Client: The target is DaaA, the transcriptional regulator of the F1845 fimbrial adhesin operon: MNSSDLYLSKKHGRTLSPGKMSESQFWLLAEISPVHSEKVLNALRDFLVLGYTRREACERHEVSQGYFSGALGRIQRTHQAVNRLVPFYISEAGIPYTG

The starting design is a 78-residue minibinder: NSEPETREDAYMIILAALALAIGLYEYRRNEGVTPARTKRTIRAAISEVRKALRRGKITRAQARRDIAYLRRELRAVQ

Co-folded model of the target and the binder:
Amino acid sequence: MNSSDLYLSKKHGRTLSPGKMSESQFWLLAEISPVHSEKVLNALRDFLVLGYTRREACERHEVSQGYFSGALGRIQRTHQAVNRLVPFYISEAGIPYTG
Amino acid sequence: NSEPETREDAYMIILAALALAIGLYEYRRNEGVTPARTKRTIRAAISEVRKALRRGKITRAQARRDIAYLRRELRAVQ
Repeated sequence: MNSSDLYLSKKHGRTLSPGKMSESQFWLLAEISPVHSEKVLNALRDFLVLGYTRREACERHEVSQGYFSGALGRIQRTHQAVNRLVPFYISEAGIPYTG
Repeated sequence: NSEPETREDAYMIILAALALAIGLYEYRRNEGVTPARTKRTIRAAISEVRKALRRGKITRAQARRDIAYLRRELRAVQ
């Protein structure tokens, strides 16, 4: 698999859909993402875990949509980074991971 | 090996391992991480082990060992 094919085969993991993420996945991603504001984290949880719209999530937690969008981008980049490690773990794993 | 279920399982293993490693590291360094935040990360990891057991991805013995470890870490957080 070349890098183009790897990138395209992972595109479902590039964009996070509202309401599709489990509670545990969200907090694990948040832990390793450069997002620190509890207000924006709660808005992101509303969107990603609970399925609120972006507007509803931002209004509920008094976060601007611009700030929300930046933070969502950081979560998405973290999610994508973890996805990029998956093939190496499965197919060509040279680095063990602890469970 | 390239099955979607295998990829999702690998994703969650990697994510949980990274979150635990970073979260425990930051807690031990006293970098403004509260006990509540560290406990939240450990509880999220326990939830993922239970999910893997329900899906048949790990054995009951594996799940028991992982949960026992995580519960010990949870108790150690003040």

How does it sit?

Consultant: All structures and outcomes here are computed predictions, untested by experiment. The binder's first helix lays Ile14, Leu15, Leu18 and Ile22 across a hydrophobic target surface that includes Leu28, Ile32, Val82 and Val86. Its second helix makes polar contacts with target Ser24, Glu31 and Glu38. Each round mutates the parent sequence, meaning the best binder so far.

Client: Take phenylalanine in place of Gly23 and lysine in place of Ala45. The originals graze target Glu31 and Leu28, respectively. Should I worry about binding?

Consultant: Yes, it is predicted to worsen greatly. No reliable pose emerges. Larger side chains may crowd the interface, but either mutation could be responsible.

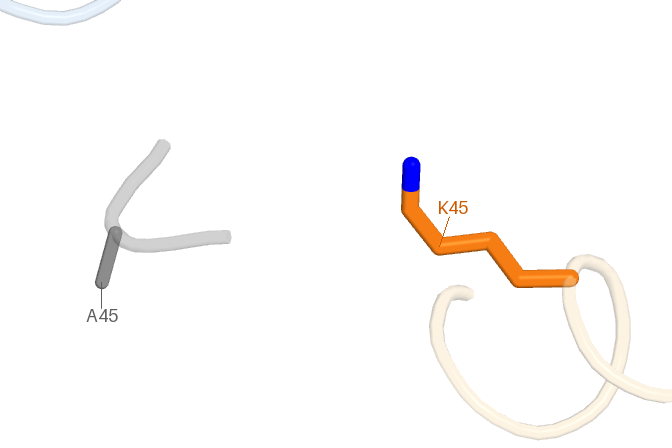
Lysine (orange) in place of Ala45 (gray), overlaid on the parent's pose, with no target residue (otherwise blue) near enough to draw. Here and below, any dashes link polar atoms that lie close in one sampled model; the discussion ignores those that don't recur across predictions.

Client: Any binding penalty from glycine in place of Ile22, which rests against target Ile32?

Consultant: Yes, a predicted penalty. Glycine only brushes target Glu31, and binder Asn1 leaves target Ile90. Lost hydrophobic packing and a more flexible helix are plausible causes.

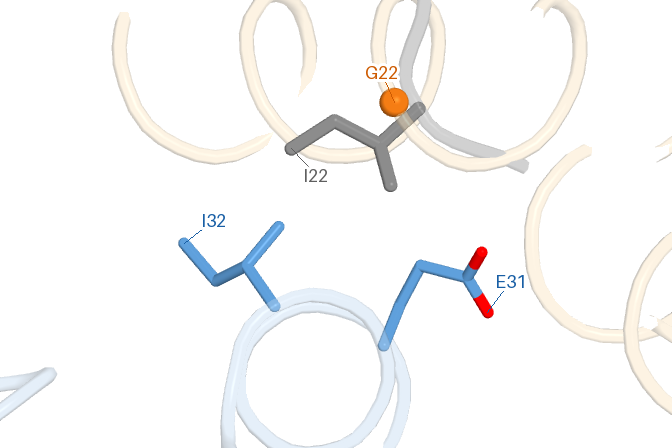
Glycine in place of Ile22, with target Glu31 and Ile32.

Client: Ser2 has no stable target contact. Is weaker binding expected with leucine in its place?

Consultant: No, comparable binding is expected, so the parent sequence stays. Leucine skims target Ile90 while binder Asn1 loses its contact there, perhaps an even trade.

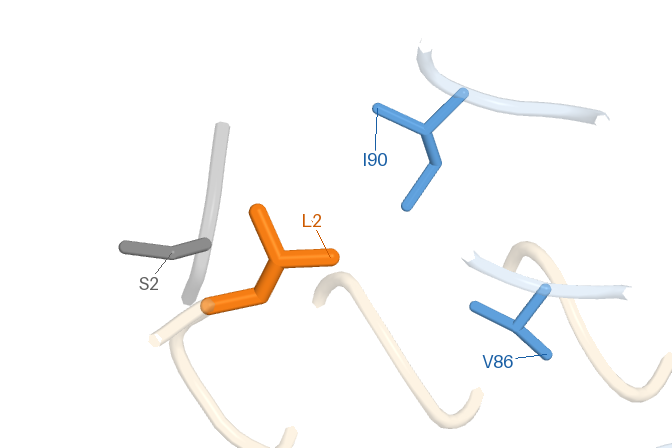
Leucine in place of Ser2, with target Val86 and Ile90.

Client: Tyr11 hydrogen-bonds to target Gln25 and His79 and lies against Val82 and Asn83. Is glutamate in its place worth pursuing?

Consultant: No, predicted binding is far worse, with no dependable pose. Glutamate probably cannot replace a ring that supplies both packing and a well-placed hydroxyl.

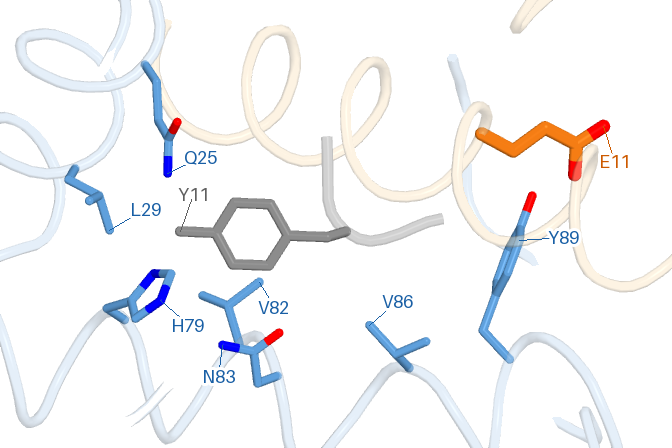
Glutamate in place of Tyr11, overlaid on the parent's pose, with target residues including Gln25, His79 and Val82.

Client: Ile22 meets target Ile32, and binder Arg37 forms a salt bridge with target Glu31. Should I worry about phenylalanine in place of Ile22 plus histidine in place of Arg37?

Consultant: Yes, binding is predicted to fall sharply, and the binder's placement becomes uncertain. The phenyl ring may fit poorly, and the shorter, mostly neutral histidine may lose the bridge; their effects cannot be separated.

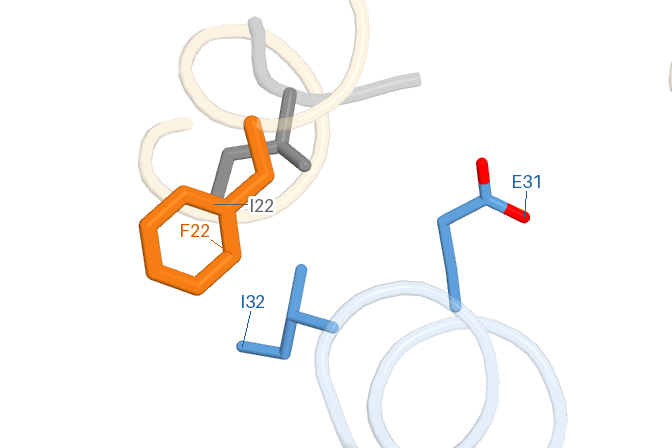
Phenylalanine in place of Ile22, with target Glu31 and Ile32.

Client: Any penalty from leucine in place of Glu5, a loop residue without a lasting target contact?

Consultant: None; it's a large predicted bonus, and this becomes the parent sequence. Leucine grazes target Tyr89, binder Lys51 gains a hydrogen bond to target Ser24, and binder Asn1 leaves target Ile90. Removing charge beside a hydrophobic patch may help, though the contacts hardly explain so large a gain.

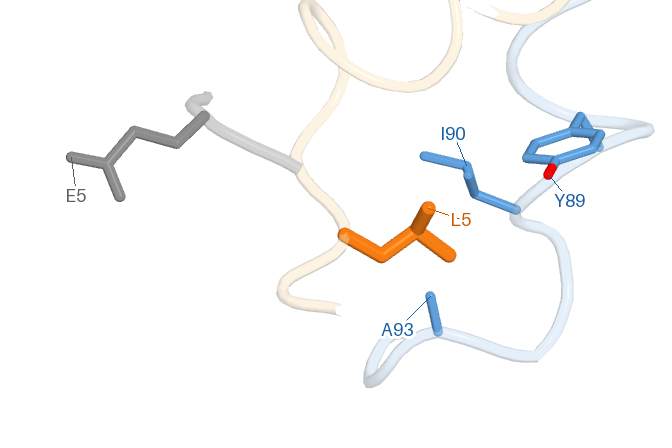
Leucine in place of Glu5, the old binder overlaid on the new pose, with target Tyr89, Ile90 and Ala93.

Client: Is weaker binding predicted with glutamate in place of Arg7 and alanine in place of Ile13? The originals lean on target Val86 and Tyr89, respectively.

Consultant: Yes, much weaker binding is predicted, without a trustworthy pose. Both mutations could thin the packing along that target helix, but neither is tried alone.

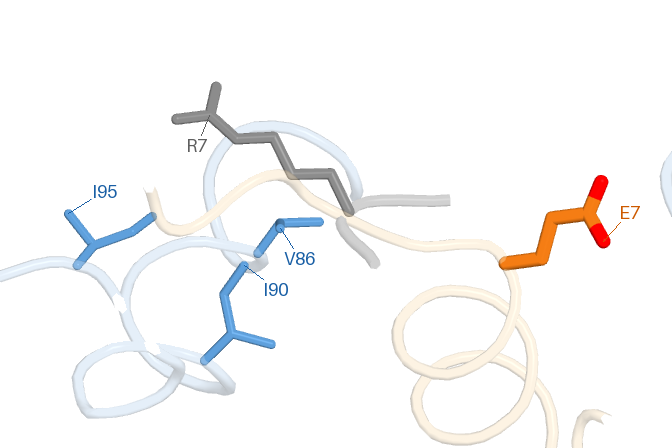
Glutamate in place of Arg7, overlaid on the parent's pose, with target Val86, Ile90 and Ile95.

Client: Is asparagine in place of Tyr11, the hydrogen-bond partner of target Gln25 and His79, worth pursuing?

Consultant: No, modelled binding is far worse, and no convincing pose appears. Asparagine can hydrogen-bond but is short. Since it fails like glutamate, losing tyrosine's reach and ring probably matters more than charge.

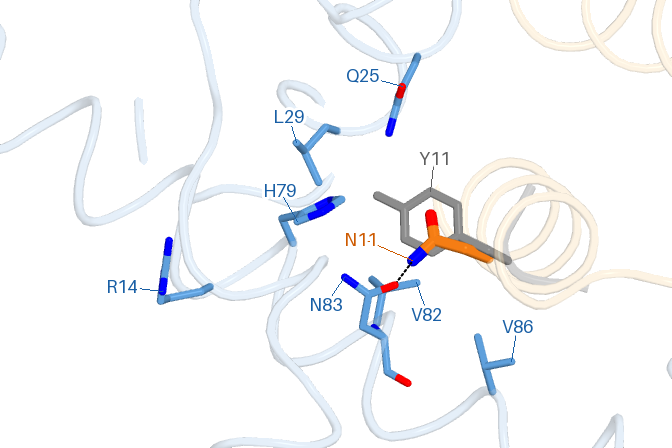
Asparagine in place of Tyr11, with target residues including Gln25, His79 and Asn83.

Client: Ala19 nestles against target Leu28 and Glu31. I'm worried lysine in its place might wreck binding. Should I be?

Consultant: Yes, a steep drop is predicted, with no settled pose. Although target Glu31 offers an opposite charge, the space probably cannot hold lysine.

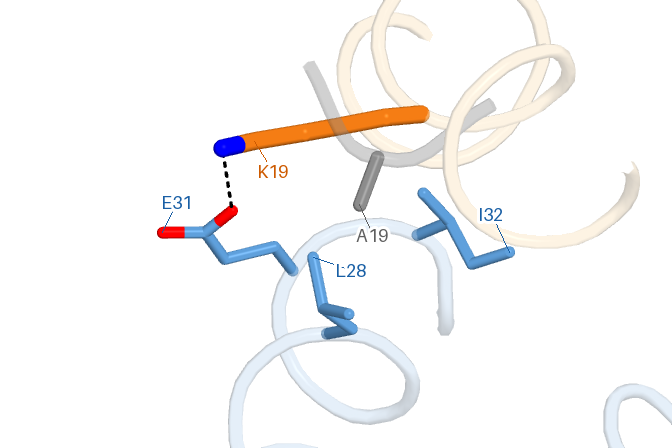
Lysine in place of Ala19, with target Leu28, Glu31 and Ile32.

Client: On the present parent sequence, any penalty from leucine in place of Ser2, which still lacks a stable target contact?

Consultant: None; this time it's a predicted bonus, and Leu2 is carried forward with Leu5. It makes no lasting target contact either, so the contacts leave the gain unexplained. A mutation's value can depend on its background.

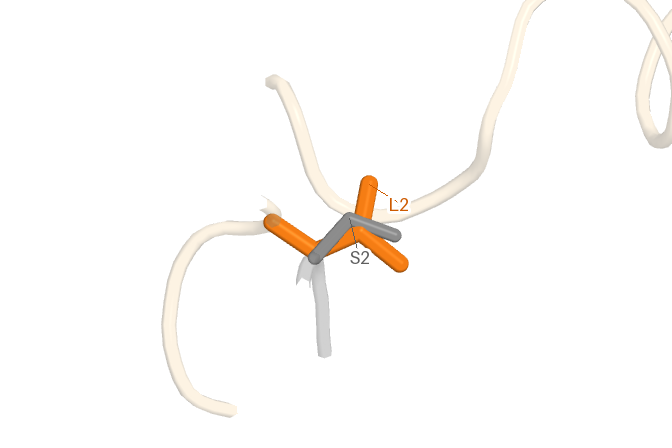
Leucine in place of Ser2, with no target residue near enough to draw.

Client: Ala10 touches target Tyr89, while binder Arg40 lies on target Trp27 and pairs with Glu38. Is weaker binding expected with tyrosine in place of Ala10 and tryptophan in place of Arg40?

Consultant: Yes, far weaker binding is expected. Tyrosine meets target Ile90, tryptophan finds no steady partner, and the pose shifts, with binder Arg7 and Ile13 losing their packing. The lost salt bridge, tyrosine's bulk or both could be responsible.

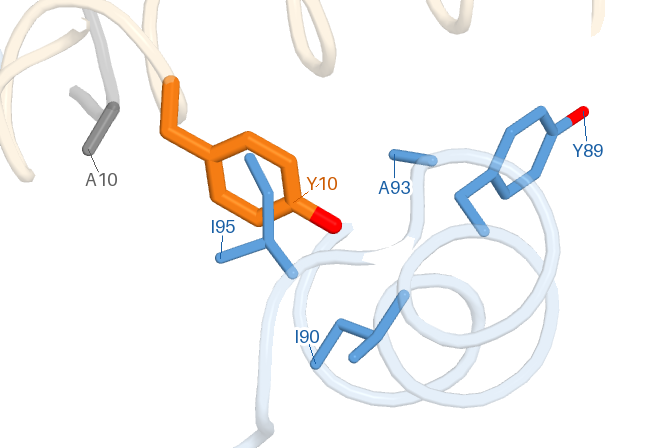
Tyrosine in place of Ala10, the old binder overlaid on the new pose, with target Tyr89, Ile90, Ala93 and Ile95.

Client: Ile14 sits among target Val82, Leu85, Val86 and Tyr89, and binder Ala44 against target Ser24 and Leu28. Is tyrosine in place of Ile14 with tryptophan in place of Ala44 worth pursuing?

Consultant: No, computed binding is much worse, and no pose is reliable. Either aromatic ring might overfill a snug site.

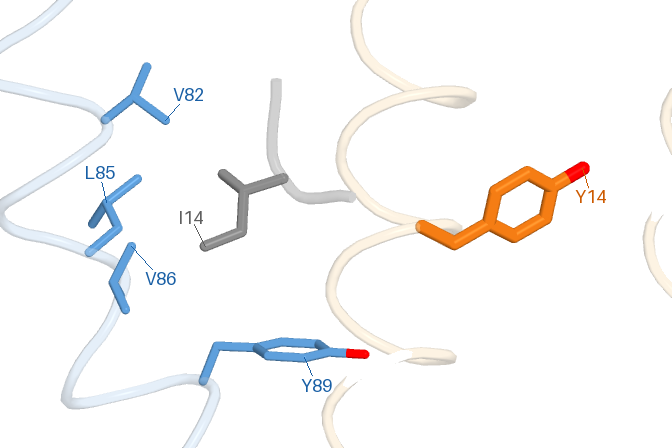
Tyrosine in place of Ile14, overlaid on the parent's pose, with target Val82, Leu85, Val86 and Tyr89.

Client: Should I worry about aspartate in place of Ala10, which contacts target Tyr89?

Consultant: Yes, binding is predicted to worsen greatly. Aspartate presses against target Val86 and Ile90, while binder Ile13, Ile14 and Arg37 lose contact with target Tyr89, Leu85 and Ala30, respectively. Holding a charge against hydrophobic side chains is the likely cost.

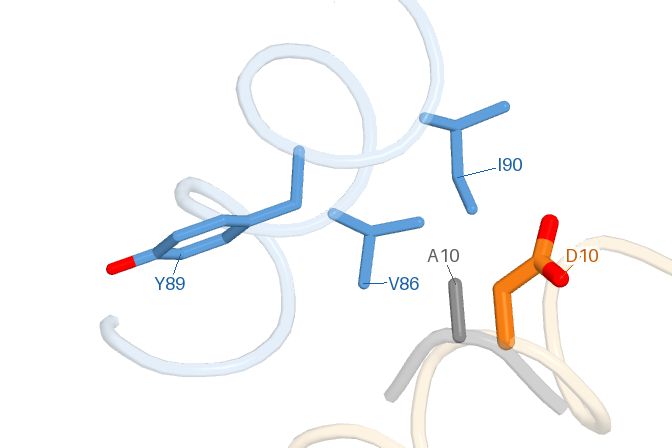
Aspartate in place of Ala10, with target Val86, Tyr89 and Ile90.

Client: Any penalty from tyrosine in place of Ala19, which abuts target Leu28 and Glu31?

Consultant: Yes, a heavy predicted penalty, with no clear placement. Lysine and tyrosine differ chemically yet both fail here, suggesting a size limit.

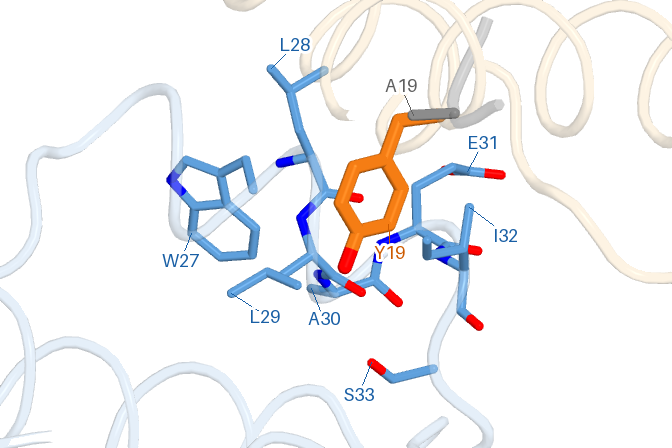
Tyrosine in place of Ala19, overlaid on the parent's pose, with target residues including Leu28, Glu31 and Ile32.

Client: Arg37 now hydrogen-bonds to the backbone of target Ala30 besides pairing with Glu31. Is weaker binding predicted with alanine in its place?

Consultant: Yes, far weaker binding is predicted. Alanine scarcely reaches target Glu31. This round isolates the arginine, suggesting that its charge and length matter.

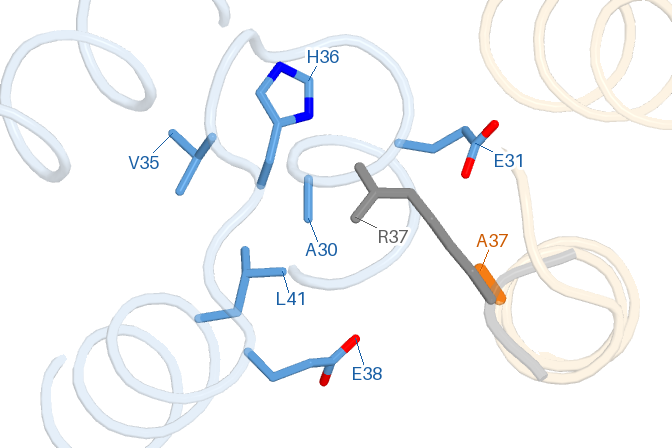
Alanine in place of Arg37, with target residues including Ala30, Glu31 and Glu38.

Client: Ala10 rests on target Tyr89, and binder Glu26 sits near the like-charged target Glu31. Is isoleucine in place of Ala10 with arginine in place of Glu26 worth pursuing?

Consultant: Yes, it is predicted to bind better, and both are kept. Isoleucine covers target Val86 and Ile90, while arginine forms a salt bridge with target Glu31 and hydrogen-bonds to its backbone. Binder Ile13 and Arg37 let go of target Tyr89 and Ala30, respectively. Hydrophobic packing and turning repulsion into attraction may both help, but neither mutation can take sole credit.

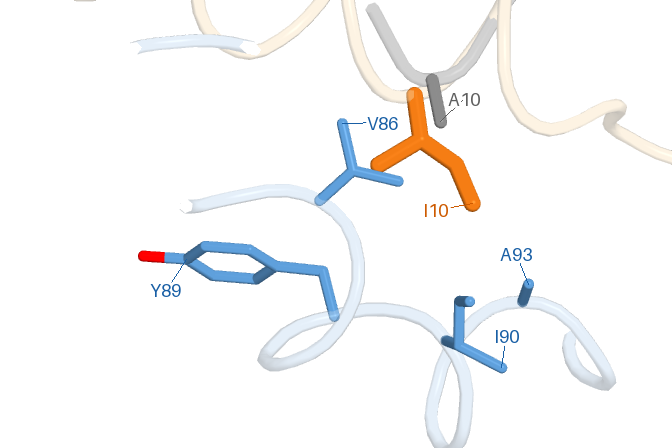
Isoleucine in place of Ala10, with target Val86, Tyr89, Ile90 and Ala93.

Client: Which design ranks best overall?

Consultant: The one carrying Leu2, Leu5, Ile10 and Arg26, predicted to bind far better than the start, with a confidently modelled interface: NLEPLTREDIYMIILAALALAIGLYRYRRNEGVTPARTKRTIRAAISEVRKALRRGKITRAQARRDIAYLRRELRAVQ

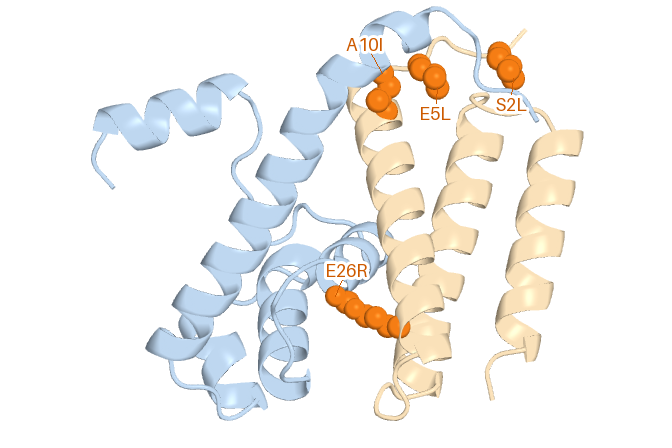
The whole final complex, target pale blue and binder pale orange, with side chains that differ from the start as orange spheres.

Client: What does this target want from a binder?

Consultant: The predictions favor a hydrophobic stripe of binder Ile10, Ile14, Leu15, Leu18 and Ile22, spanning the target from Ile90 and Val86 across to Leu28 and Ile32. Beside it, binder Tyr11 supplies an aromatic ring and hydrogen bonds to target Gln25 and His79, while binder position 19 does best as a small alanine.

They also favor long, positive side chains facing target Glu31 and Glu38, supplied by binder Arg26, Arg37 and Arg40, with the clearest evidence for Arg37. Leucines at binder positions 2 and 5 help for less obvious reasons, the former only once the latter is present.

On the binder, they argue against bulk at 19, negative charge at 10, glycine at 22, and shortening Tyr11 or Arg37. Large replacements at 14, 23, 44 and 45 also look risky, though that evidence comes only from paired mutations.